Fitting a helical minibinder to a HAD family phosphatase

The site on this target, a HAD family phosphatase from Alteromonadales, posed a problem of mixed chemistry. Its helices exposed leucine, methionine and phenylalanine side chains among acidic and basic ones, so a binder had to cover a greasy surface while accommodating the charges around it. All structures here were computed, and every effect on binding was a judgement drawn from a predicted interface, not a measurement.

Target sequence: MRMRRSMVDGNQAREEWLAKAERAEVIVFDLDGTLVDSDHANFLAYKDAVMFVLSTQIEIDFTPGTRITREVLEEIIPGITDKQIEEIALLKERSYHKYLSETKAIPRLIEIVARVQEKEVVLATNSRRCRAEMLLNHHGLIEKFTRKIYRDAESQRDKYVQLMAELPKGSMSMLVFENDEKAIESAIACGIGIDQIIDVRRITR

Starting binder, 72 residues: MTLYELLLEKSNEFDEEDQEIFKKLLEKLKNGDDTDELEEFLDGIDEETFDKFHDLFKEVKKEYNKEKKKEQ

Modelled complex:
């Protein structure tokens, strides 16, 4: 018996996700890598911010598609200070709008958002509000969520800790769309069952 | 000539108000004193003006790096 693998497989995954969403009271979406592919935009913004802040001649070879973090900067720029990293983050944030056209909506996940609007739909992101709202506005998503949970740089609380504090319903009433292993581990640590988490990377591969 | 000095020279193409704002930005980056002050300063610059500064920096930095490599 031959298996159909192209458009039918994509439709089956979508219908399975929608069936799970039907049984949930709260649908939670991560932003970066789940609704919007922002990795290239982030790469460009970081690269330019590094050049903007550092007055020395530094040629940095960033691998395209790499998520640049504080730890990555410390590995590839010897002697970089915490103050310089903070300045780079500020300039990256201030210039991010210049790279919005380099971001790509992830169509399958955007369709799921559109199909679950009768539910409580929550955005839970580790991105700061300003950057997150730029992405949401650019992709026409700003009005699609009943609640948005952003990173608060001062508290540094995990987004799932903050989610559970704001939505104290049991984890069994929740479905979470995520792409990052550390974020999935965090959700599980907060009491969200593994069967309530959809790892979107396993479907889009 | 330092990168700082070259940036100031090239900023002469801006109007006088923007030249002053750009000079202050470069001084804050050079001194590196307080990131909260840098953030507040950046918040006070409109998007179009900041974009001009950012674009100039990218162009001058690229040319500066090329010239340094040729001097080897």
């Amino acid at each position: 018996m031959r298996m159909r693998r192209s458009m039918v497989d994509g439709n089956q995954a979508r219908e399975e996700w929608l069936a799970k969403a039907e049984r949930a009271e709260v649908i939670v979406f991560d932003l970066d890598g789940t609704l919007v592919d922002s990795d290239h935009a982030n790469f460009l913004a970081y690269k330019d911010a590094v050049m903007f802040v550092l007055s020395t001649q530094i040629e940095i070879d960033f691998t395209p598609g790499t998520r640049i973090t504080r730890e990555v900067l410390e590995e590839i720029i010897p002697g970089i200070t915490d103050k310089q990293i903070e300045e780079i983050a500020l300039l990256k944030e201030r210039s991010y709008h210049k790279y919005l056209s380099e971001t790509k909506a992830i169509p399958r996940l955007i369709e799921i958002v559109a199909r679950v609007q009768e539910k409580e739909v929550v955005l839970a992101t580790n991105s700061r509000r300003c950057r997150a709202e730029m992405l949401l506005n650019h992709h026409g998503l700003i009005e699609k969520f009943t609640r948005k949970i952003y990173r608060d740089a001062e508290s540094q609380r995990d987004k799932y800790v903050q989610l559970m504090a704001e939505l104290p319903k049991g984890s069994m009433s929740m479905l979470v769309f995520e792409n990052d292993e550390k974020a999935i581990e965090s959700a599980i640590a907060c009491g969200i069952g593994i069967d309530q988490i959809i790892d979107v990377r396993r479907i889009t591969r | 000539m330092t990168l700082y000095e070259l940036l100031l020279e090239k900023s002469n193409e801006f109007d006088e108000e923007d030249q002053e704002i750009f000079k202050k930005l470069l001084e804050k980056l050079k001194n590196g004193d307080d990131t909260d002050e840098l953030e507040e300063f950046l918040d006070g610059i409109d998007e179009e003006t900041f974009d001009k500064f950012h674009d100039l920096f990218k162009e001058v930095k690229k040319e500066y790096n090329k010239e340094k490599k040729k001097e080897q």

In the starting model, the binder's third helix lay against target Glu86, Glu87, Leu90 and Leu91, and the loop after it offered backbone hydrogen bonds to target Arg94. The long fourth helix ran past target His97, Lys98, Phe52 and Met51. Each mutant was compared with the reference, meaning the best design up to that point, and every substitution was in the binder.

As for the first mutant, combining Leu38Tyr, Ile45Asp, Asp51His and Phe57Val, the binder ended up with weaker predicted binding. The original residues had touched four parts of the target: Glu87 and Leu90, Arg94, His97, and Met51 and Phe52, respectively. The mutant could not be placed reliably, so no single substitution could be blamed.

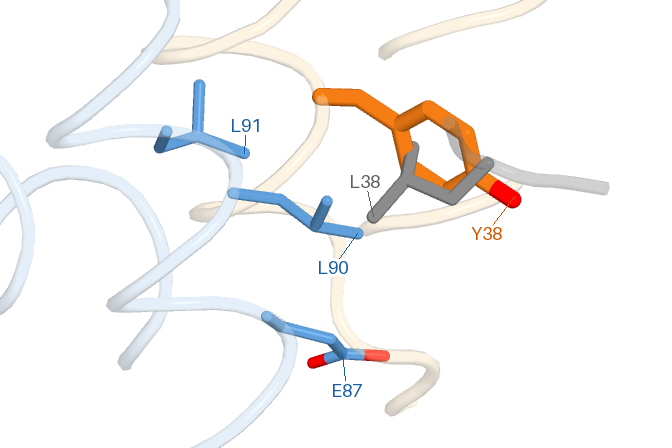
Leu38Tyr laid onto the earlier design's pose, with the old side chain gray, the new one orange, and target Glu87, Leu90 and Leu91 blue. The close-ups each come from a single predicted structure, whose polar contacts are dashed; the text follows the consensus of the predictions, so the two can differ.

Leu29Ile, Glu47Arg, His54Gln and Lys69Ile together registered as probably neutral for predicted affinity. Ile29 shifted from target Phe52 to Val53, Arg47 still lay against target His97 without hydrogen bonding to it, and Ile69 gave up a salt bridge to target Glu59. Gln54 traded packing on target Phe52, Ser95 and Lys98 for a hydrogen bond to Lys98. New contacts, including a salt bridge from binder Asp43 to target Arg94, may have offset the losses. The reference stayed.

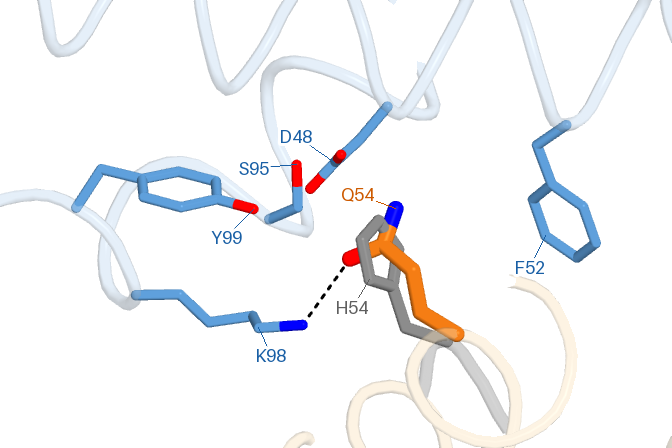
His54Gln beside target Phe52, Ser95 and Lys98.

The mutant carrying Leu29Tyr, Phe50Leu, Lys58Tyr and Lys61Tyr was predicted to associate less readily than the reference. It altered the residues covering target Phe52 and Leu91 and removed two lysines, one paired with target Asp48 and one bonded to the backbone of target Leu54. No dependable arrangement emerged to show which change mattered.

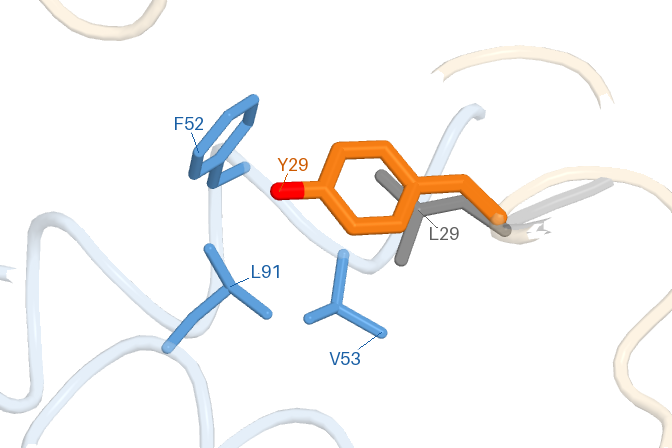
Leu29Tyr laid onto the earlier design's pose, near target Phe52, Val53 and Leu91.

With Leu38Met, His54Ser, Lys61Arg and Tyr64Leu, modelled binding came out worse. Serine was probably too short to reproduce the packing of His54 against target Phe52, Ser95 and Lys98, but this complex was also too uncertain to separate the four effects.

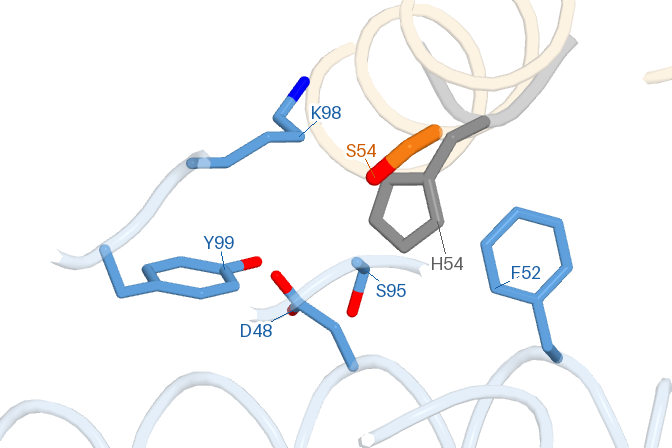
His54Ser with target Phe52, Ser95 and Lys98.

Lys68Ile signalled little or no change in predicted affinity and was not kept. Neither side chain held a lasting contact from this spot near the end of the fourth helix. Binder Leu29 picked up a contact with target Leu91, to no evident benefit.

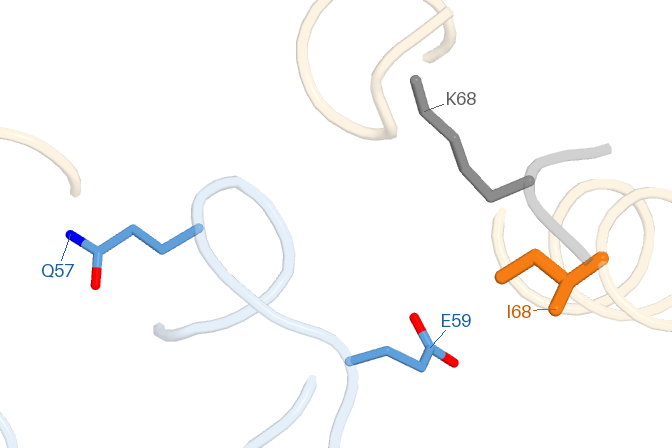
Lys68Ile near target Gln57 and Glu59.

The Leu38Phe mutant was predicted to associate more readily and became the reference. In the third helix, leucine had rested on target Glu87 and Leu90; phenylalanine kept both and reached Leu91. Binder Thr35 and Leu42 also gained packing on target Lys83 and Leu90, respectively. Fuller coverage of the leucine pair was a plausible cause.

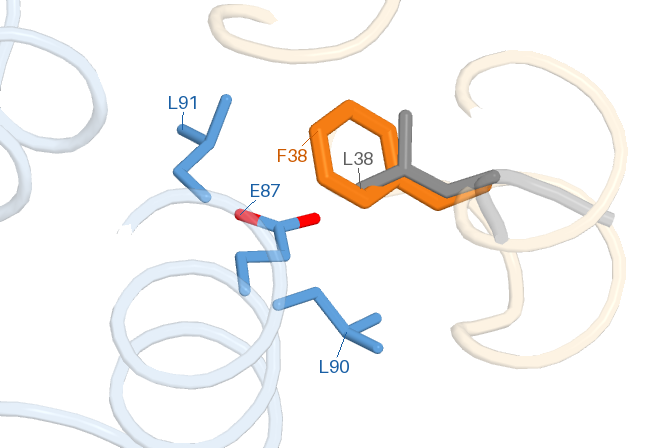
Leu38Phe against target Glu87, Leu90 and Leu91.

As for Phe57His, the binder ended up with better predicted binding, and the substitution was carried forward. Phenylalanine, in the fourth helix, had packed against target Met51 and Phe52. Histidine let go of Met51 but stayed on Phe52 and hydrogen bonded to its backbone, while binder Lys61 gained bonds to the backbone of target Met51 and Leu54. This edge of the greasy patch apparently suited a ring that could also satisfy a polar group.

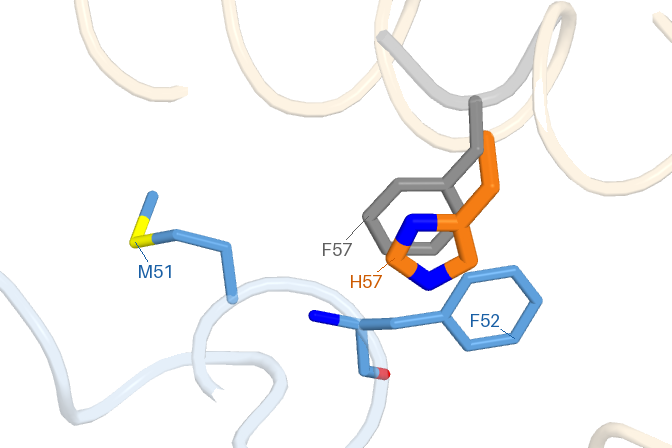
Phe57His beside target Met51 and Phe52.

Thr35Leu left expected affinity about where it was, and threonine was retained. Both residues packed against target Lys83 and Glu86, so the larger hydrophobic group found no new partner among these charged neighbours.

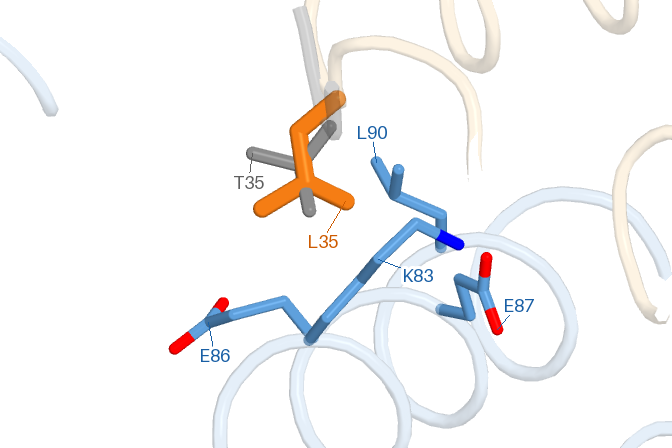
Thr35Leu with target Lys83, Glu86, Glu87 and Leu90.

A mutant joining Leu29Ile, Phe38Met, Asp43Glu and Glu47Asn was modelled as associating more readily, and all four entered the reference. Ile29 kept leucine's contacts with target Phe52 and Val53, and position 43 had no steady partner before or after. Asn47 stayed against target His97 but moved its hydrogen bond from there to Arg94. Met38 touched only target Leu90, where phenylalanine had also reached Glu87 and Leu91, while binder Thr35 and Leu42 added packing on target Leu90 and Arg94, respectively. A closer fit around Arg94 may have helped, though no one substitution could be credited.

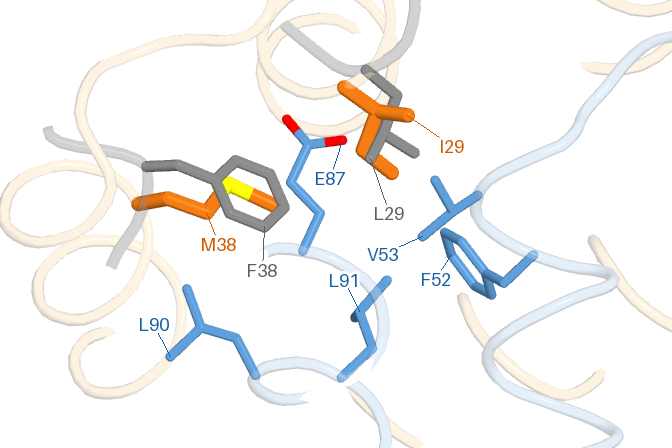
Leu29Ile and Phe38Met with target Phe52, Val53, Glu87, Leu90 and Leu91.

With Thr35Glu, Leu42Ile, Asn47Gln and Phe50His, predicted binding ended up far worse. Glu35 replaced a hydrogen bond to target Glu86 with a close approach of like charges. His50 lost phenylalanine's contact with target Ser95 and set a polar ring against Leu91. Ile42 preserved leucine's contacts, and Gln47 bonded to target His97 and the Arg94 backbone. Elsewhere, binder His54 left target Phe52 and His57 lost its backbone bond. Repulsion and poorer hydrophobic packing were reasonable suspects, but neither was tested alone.

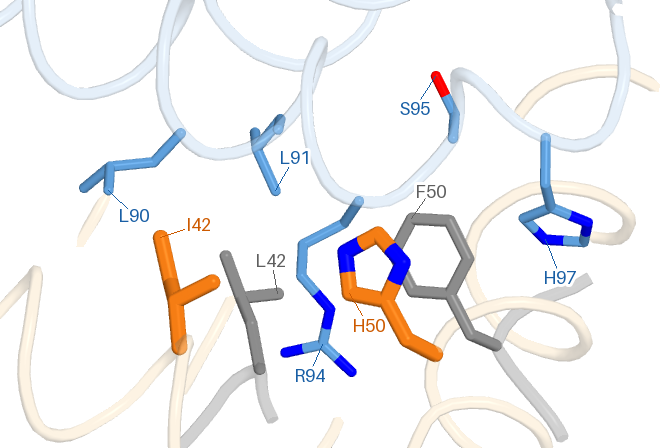
Leu42Ile and Phe50His with target Leu90, Leu91, Arg94, Ser95 and His97.

Asp46Glu, Asp51Asn, His54Tyr and His57Phe together pointed to a large loss of predicted affinity. Glu46 only grazed target Arg94, where Asp46 had made a backbone hydrogen bond. Asn51 kept the bond to target His97 but, being neutral, lost the salt bridge to Lys98. Phe57 regained target Met51 at the cost of the Phe52 backbone bond, and binder Lys61 released target Leu54. Tyr54 added a contact with target Ser95 and a bond to the Ala49 backbone, evidently too little to compensate.

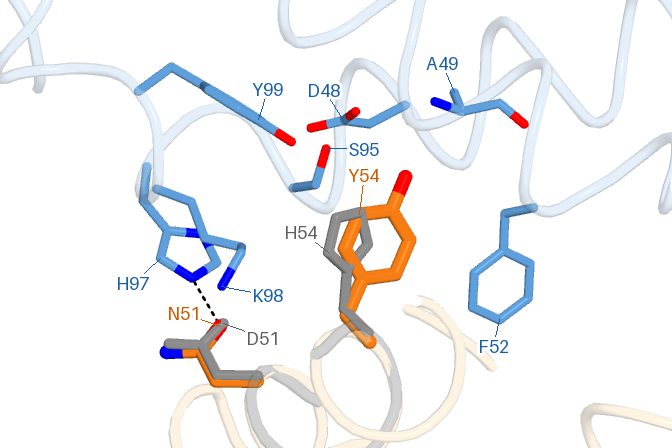
His54Tyr and Asp51Asn with target Ala49, Phe52, Ser95, His97 and Lys98.

The Asp55Ala mutant was expected to associate less readily than the reference. Aspartate had formed a salt bridge from the fourth helix to target Lys98, whereas alanine found no stable partner. Packing on target Asp48 also passed from binder Lys58 to His54. As a lone substitution, this was good evidence that the charge pair contributed.

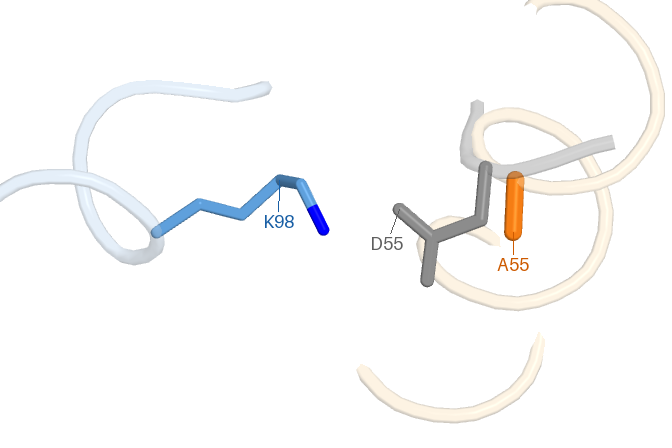
Asp55Ala opposite target Lys98.

As for Thr35Arg, the binder was predicted to bind about as well as before, and the reference stood. Arginine kept the packing on target Leu90 and lay against Glu86 without threonine's hydrogen bond, but it also came close to the like charge of target Arg128. Taken with the leucine result, this suggested a fairly tolerant position.

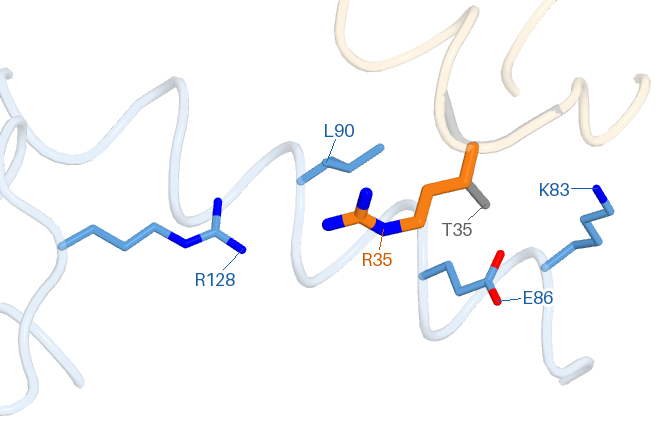
Thr35Arg among target Glu86, Leu90 and Arg128.

Ile29Tyr indicated a loss of predicted affinity. Reaching from the second helix, tyrosine kept target Phe52 and Val53 and added Glu87. However, binder Thr35 left target Leu90, and binder His54 and His57 lost their packing and backbone bond, respectively, at target Phe52. The bulky ring seemed to win its extra contact by unsettling other parts of the interface.

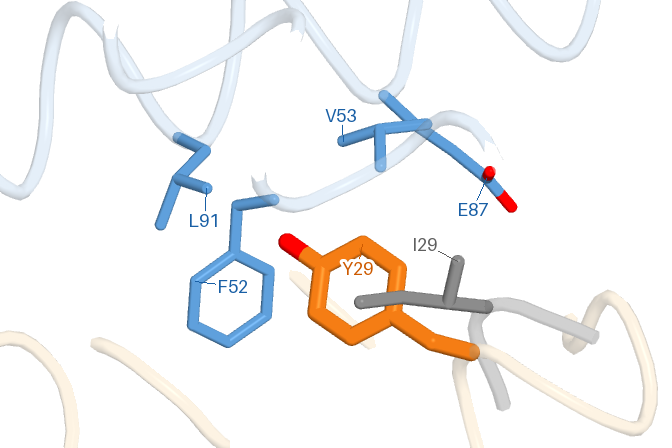
Ile29Tyr with target Phe52, Val53, Glu87 and Leu91.

The Asp51Tyr mutant was predicted to associate far less readily. Aspartate had packed against target His97 and Lys98, hydrogen bonding to the first and forming a salt bridge with the second. With tyrosine, no trustworthy complex was obtained. Lost charge and added bulk could both have contributed, and the histidine and asparagine variants here had also belonged to poorer mutants.

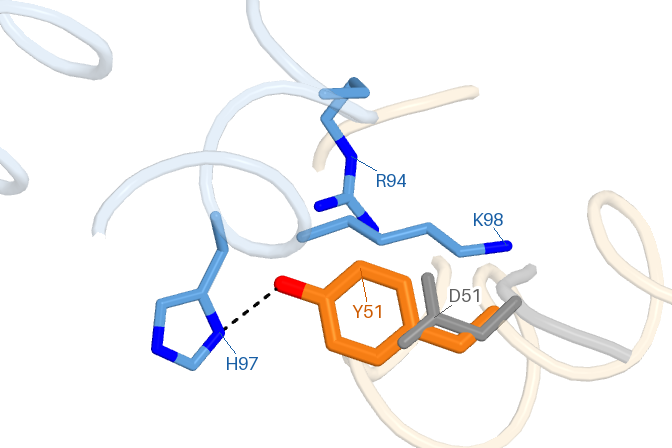
Asp51Tyr near target Arg94, His97 and Lys98.

The best design overall therefore carried Leu29Ile, Leu38Met, Asp43Glu, Glu47Asn and Phe57His. Its predicted binding was far better than that of the start, and its interface was modelled with confidence.

Final binder: MTLYELLLEKSNEFDEEDQEIFKKLLEKIKNGDDTDEMEEFLEGIDNETFDKFHDLHKEVKKEYNKEKKKEQ

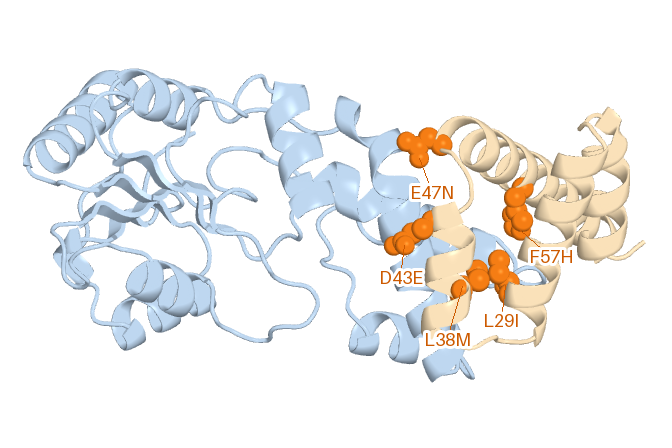
The whole final complex, with the target pale blue, the binder pale orange, and side chains that differ from the start as orange spheres.

For this target, the predictions favored a hydrophobic centre held by well-matched polar contacts. Binder Met38, Leu42 and Phe50 covered target Leu90 and Leu91, with phenylalanine also serving well at 38, while a compact aliphatic residue at 29 met target Phe52 and Val53. Around them, the favored design had aspartates at 51 and 55 facing target Lys98, Asn47 and the loop backbone holding target Arg94, and Lys58 paired with target Asp48. Binder His54 and His57 rested on target Phe52, with His57 and Lys61 bonding to the target backbone. Positions 35 and 68 offered little gain from the substitutions tried. The predictions argued against removing either aspartate, placing tyrosine at 29 or 51 and, less certainly, setting an acid beside target Glu86 or a polar ring at 50.